Refining a nanobody against a fungal double-stranded RNA-binding domain

The target is a protein from the Cantharellales fungi that contains a double-stranded RNA-binding motif, and our sequence may be just one domain of it. The site spans a helix, the strands beside it and both ends of the chain. The binder is a 119-residue nanobody, numbered sequentially rather than by an antibody scheme.

Target sequence: MPGTGRTYSAHVFGGYSRQLNNYIQSTRGRHTITWEEYPSGELHRLIWTVVIRVDGYPYGSGADYRKNIARDQAAMIALMTLGVIPVQYPY

Starting nanobody: QVQLQESGGGLVQAGGSLRLSCAASGTISRFDFMGWYRQAPGKQREWVAGIDSAGIAFYADFVKGRFTISRDNAKNTVFLQMNSLKPEDTAVYYCNRLLFSGSRVESPWGKGTQVTVSS

Every structure and every effect on binding here is computed, so treat them as reasonable guesses rather than measurements.

At the start, the binder's CDR3 pairs backbone to backbone with the target's N-terminal segment and reaches over to the helix. CDR1 and CDR2 lie mainly against the target's strand region from Pro58 to Tyr65, and framework residues meet its C-terminal tail. Each trial modifies the best design so far and is compared with it.

With the starting design as the baseline, V105A sharply lowers predicted affinity. The binder's Val105, in CDR3, makes a backbone hydrogen bond with the target's His11 and packs against His11 and Phe13. With alanine, no reliable complex emerges. Alanine can make the same backbone bond, so the loss probably reflects valine's greater nonpolar bulk or its preference for an extended strand.

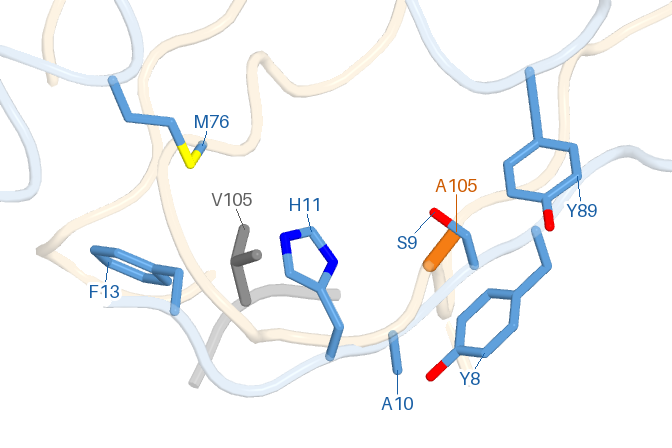
V105A laid onto the earlier pose near the target's His11 and Phe13, with the old side chain gray, the new one orange and target residues blue. Throughout, dashed lines are the polar contacts of just the one model drawn; the discussion ignores those that don't recur across predictions.

Next is E106T, and the result is predicted to bind about as tightly as the best design so far. The binder's Glu106 hydrogen-bonds to and rests against the target's Tyr8, whereas threonine only grazes Ser9. That Tyr8 contact seems dispensable, but nothing is gained, so glutamate stays.

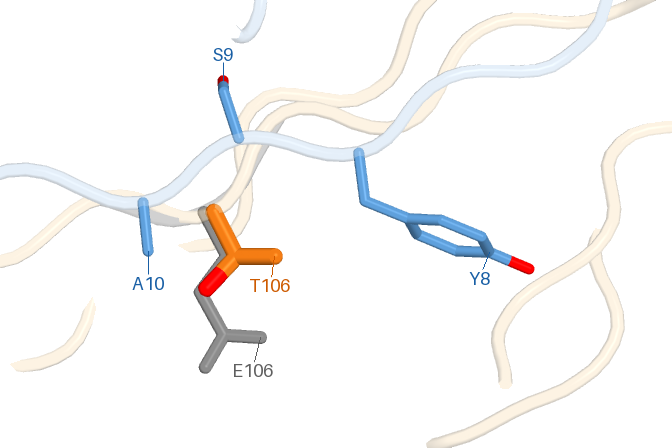
E106T beside the target's Tyr8, Ser9 and Ala10.

Consider F100L, which is expected to worsen binding greatly. The ring of the binder's Phe100, in CDR3, bridges the target's Phe13 and the helix residues Gln73, Met76 and Ile77. The leucine variant has no dependable pose. Leucine is still hydrophobic, so the ring's size and flat shape likely matter.

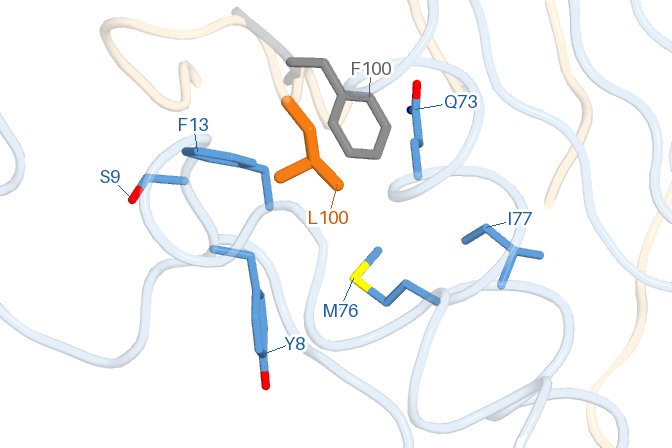
F100L among the target's Phe13, Gln73, Met76 and Ile77.

The pair R104D and V105F comes out as strongly affinity-reducing in the prediction. The binder's Arg104 only brushes the target's His11 through Phe13, while Val105 packs there, and the variant cannot be placed with confidence. Either the charge reversal or a bulky ring in the paired strand could be responsible.

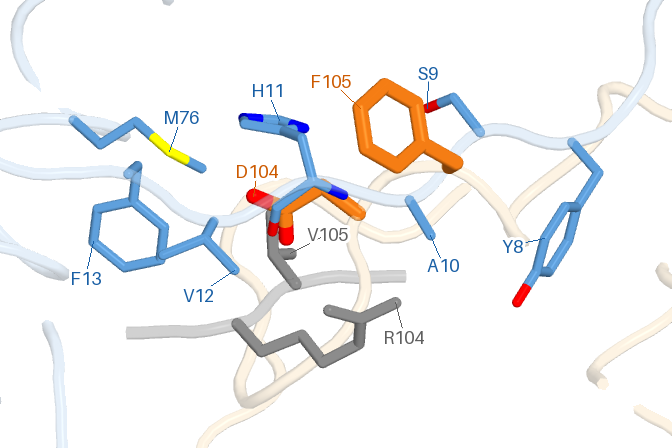
R104D and V105F laid onto the earlier pose, near the target's His11, Val12 and Phe13.

S107R is a large predicted regression from the best design so far. The binder's Ser107 continues the CDR3 pairing through a backbone hydrogen bond with the target's Ser9, and arginine leaves no convincing pose. A backbone contact doesn't explain that, though a long, charged side chain may be unwelcome here.

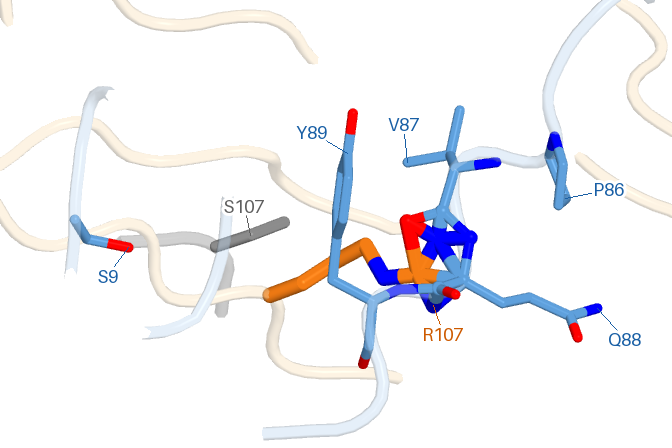
S107R with the target's Ser9, Val87, Gln88 and Tyr89.

Against the same baseline, A57T with G102N cuts predicted affinity heavily. The binder's Ala57, in CDR2, hardly reaches the target's Pro58, while Gly102, in CDR3, hydrogen-bonds through its backbone to the target's Gln73. Together the substitutions give no trustworthy complex, and the blame can't be divided.

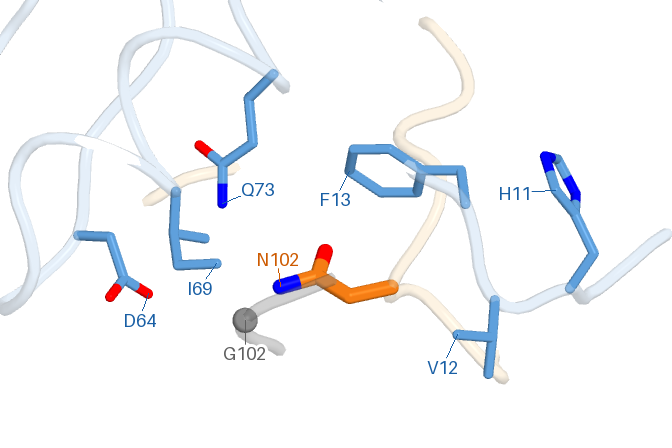
G102N laid onto the earlier pose, near the target's Ile69 and Gln73.

With R104L, we get a much looser binder in the model, and again no settled pose. The binder's Arg104 makes only glancing contact with the target, so the contacts don't account for this. Perhaps its charge, or its effect on the shape of CDR3, matters; the aspartate variant lacked arginine too.

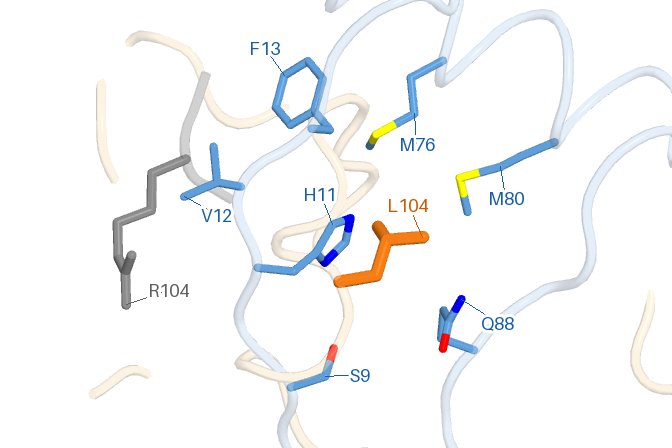
R104L laid onto the earlier pose, near the target's His11, Val12 and Phe13.

Take G102S, which is predicted to weaken binding severely. The binder's Gly102 bonds to the target's Gln73 through its backbone, which serine could do in principle, yet the variant docks with no confidence. Glycine reaches backbone angles that other residues find costly, and this loop may benefit from that freedom.

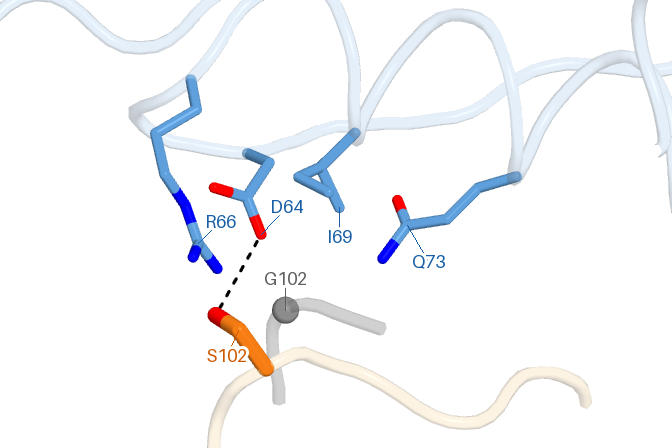
G102S near the target's Arg66, Ile69 and Gln73.

F100Y classes as strongly affinity-reducing in the model. The binder keeps a ring where Phe100 lay against the target's Phe13 and helix, but no reliable pose survives. The added hydroxyl may lack room or a partner. Taken with leucine, this suggests a snug, largely nonpolar pocket.

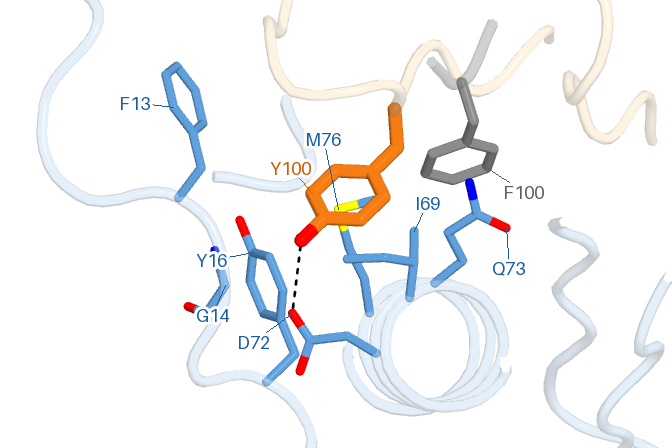
F100Y among the target's Phe13, Gln73 and Met76.

F58M with S107Y is a predicted improvement on the best design so far. In the binder's CDR2, Met58 covers the same stretch as phenylalanine did, the target's Pro58 through Ser61. In CDR3, Tyr107 gives up serine's backbone bond with the target's Ser9 and packs against Gln88 in the tail. A flexible methionine may fit the strand better, or the tyrosine may add useful surface; the trial can't separate them. Both are carried forward.

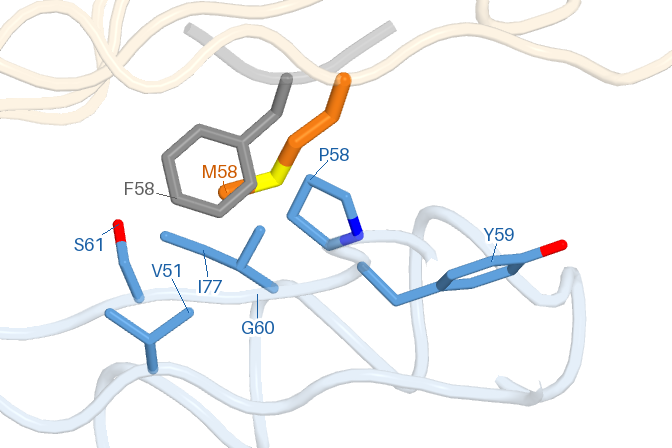
F58M over the target's Pro58, Tyr59, Gly60 and Ser61.

From this new baseline, V105T lowers predicted affinity steeply. The binder's Val105 now makes a backbone hydrogen bond to the target's Ser9 and packs on Met76, whereas threonine holds no stable contact. The binder shifts, touching the target's tail in new places but losing the bond from Gly102 to the target's Gln73. Threonine has nearly valine's shape, so this result and alanine's point to a need for nonpolar bulk.

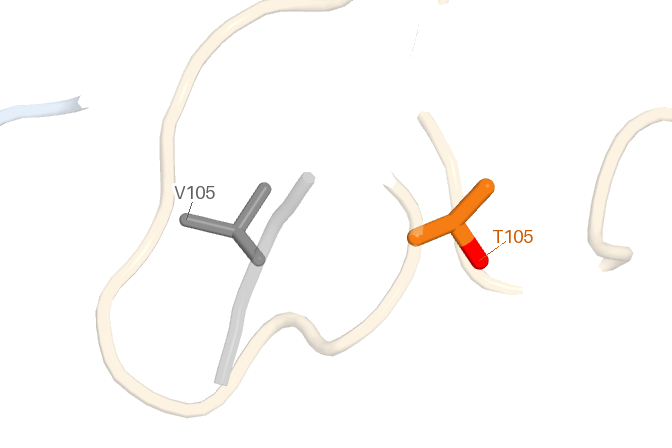
V105T with the old binder laid onto the new pose, where no target residue is close enough to be drawn.

The next trial combines R30G and F31V in CDR1, giving a looser predicted binder than the best design so far. Glycine drops Arg30's contact with the target's Ile47. The binder's Phe31 had covered the target's Ile47 and Ala63 through Tyr65, and valine keeps only Ala63. Other contacts come and go, with the binder's Leu98 leaving the target's Ile77. The lost ring is a plausible cause, but glycine could also loosen the loop.

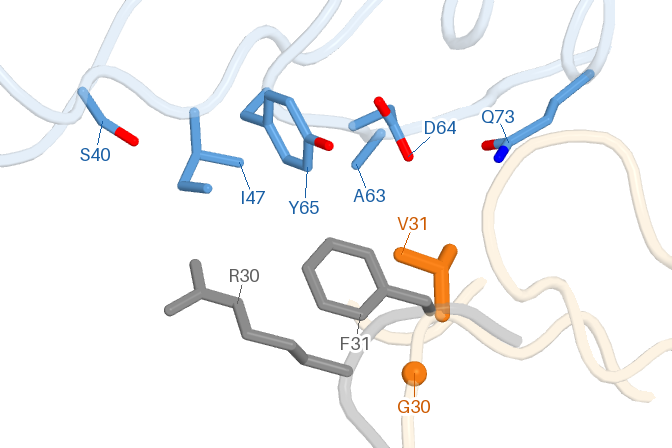
R30G and F31V near the target's Ile47, Ala63, Asp64 and Tyr65.

Consider G102V with P108Y, both in CDR3, which together leave predicted binding about where it was. The binder's Val102 loses glycine's bond to the target's Gln73 and only skims Phe13 and Arg66. Tyr108 hydrogen-bonds to and packs on the target's Arg6, where proline merely brushed Thr7. Gains and losses may cancel. Glycine is evidently not essential in every context, but neither substitution is kept.

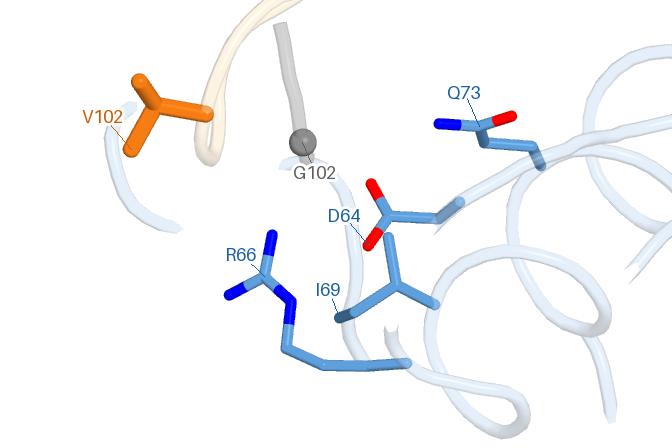
G102V near the target's Arg66, Ile69 and Gln73.

F33V with M58W is strongly affinity-reducing by prediction. In the binder's CDR1, valine loses Phe33's hold on the target's Ile77, and in CDR2, tryptophan touches only the target's Tyr59 where methionine spanned Pro58 through Ser61. The pose moves, and the binder's Phe100, Gly102 and Val105 all lose helix contacts. Too little bulk at one position or too much at the other could do this.

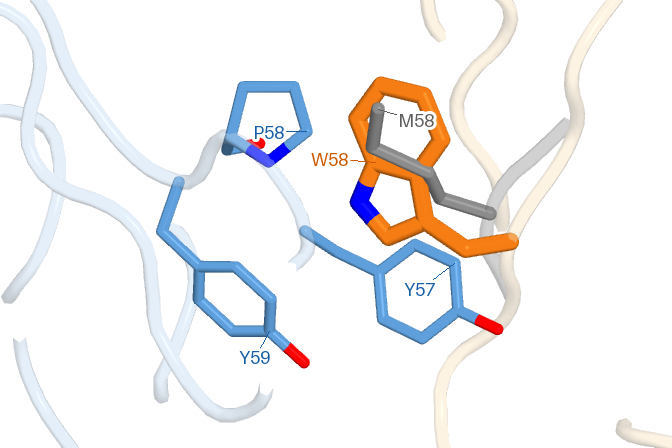
M58W near the target's Tyr57, Pro58 and Tyr59, with the old binder laid onto the new pose.

I56A marks a large computed step back from the best design so far. The binder's Ile56, in CDR2, packs against the target's Pro58, and alanine yields no credible complex. Shortening the side chain presumably removes a hydrophobic contact that helps seat this loop.

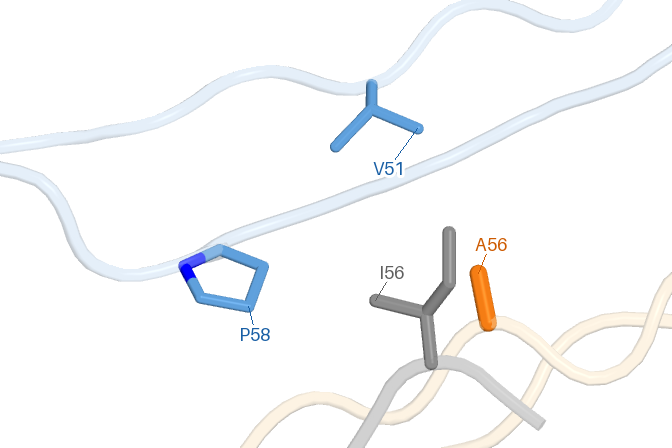
I56A beside the target's Val51 and Pro58.

Relative to the best design so far, M58S with L98Y greatly reduces predicted affinity. The binder's Met58 lies along the target's strand, and Leu98, in CDR3, packs on the helix at Ile77 and Met80. The variant has no secure pose. Serine may cover too little, or tyrosine may crowd the helix; neither is tested alone.

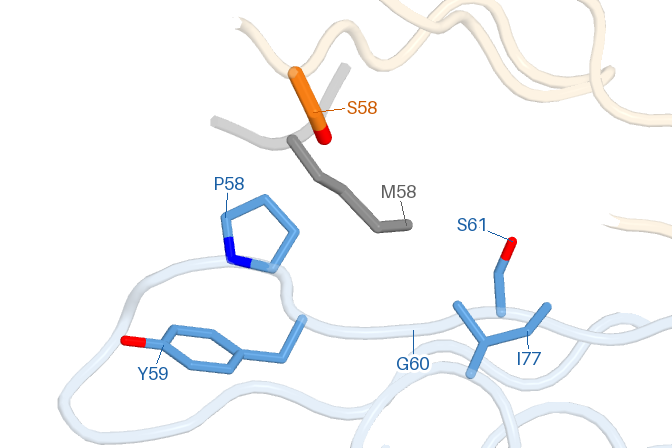
M58S by the target's Pro58, Tyr59, Gly60 and Ser61.

With R30T, the result is a tighter predicted binder than the best design so far. The binder's Arg30 packed on the target's Ile47, and threonine makes no lasting contact. The pose shifts: the binder's Phe31 leaves the target's Ile47 and Tyr65 for Ser61 and Gly62, Phe33 gains Thr81, and Tyr37 parts from Val87. The benefit seems indirect, perhaps because CDR1 can reseat its rings. It also suggests that losing arginine was not in itself the trouble with R30G and F31V. Threonine is kept.

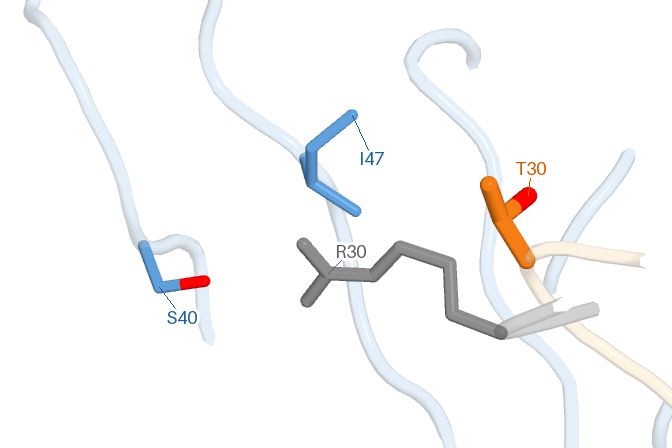
R30T near the target's Ser40 and Ile47.

The best design overall carries R30T, F58M and S107Y. It is predicted to bind far better than the start, with a confidently modelled interface.

Final nanobody: QVQLQESGGGLVQAGGSLRLSCAASGTISTFDFMGWYRQAPGKQREWVAGIDSAGIAMYADFVKGRFTISRDNAKNTVFLQMNSLKPEDTAVYYCNRLLFSGSRVEYPWGKGTQVTVSS

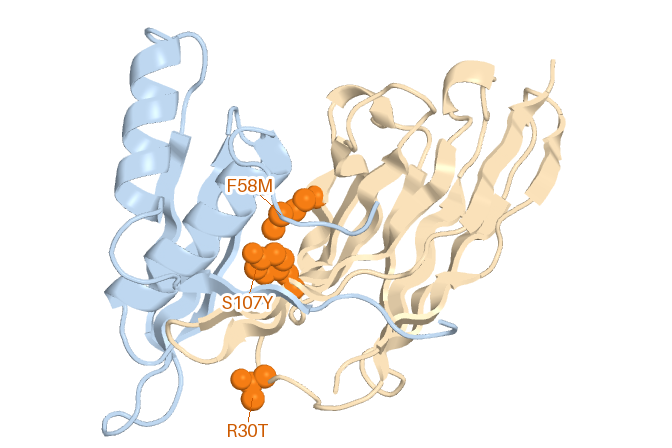
The whole final complex, with the target pale blue, the binder pale orange and the side chains that differ from the start as orange spheres.

What the predictions favor, then, is a CDR3 that pairs with the target's N-terminal segment while packing nonpolar side chains against its helix. In the final model, the binder's Ser103, Val105, Tyr107 and Trp109 make backbone bonds with the target's Val12, Ala10, Tyr8 and Arg6 respectively. That register is one residue off from the start, so the exact partners deserve caution. The binder's position 100 favors phenylalanine against the target's Val12, Gln73 and Ile77, and position 105 favors valine against Ala10, Val12 and Met76. The binder's Phe33 and Leu98 add to the helix packing, while Tyr107 and Trp109 reach the target's tail.

Along the target's strand from Pro58 to Ala63, the predictions favor hydrophobic cover from the binder's Ile56, Met58 and Phe31, though only isoleucine was probed alone. Binder position 30 does better with threonine than arginine, and 106 tolerates threonine. Arg104, which ends up hydrogen-bonded to the target's His11, is best left in place, and glycine is the safest choice at 102. The predictions argue against shrinking the side chains at binder positions 56, 100 and 105, adding a hydroxyl at 100 or 105, and putting serine at 102, leucine at 104 or arginine at 107.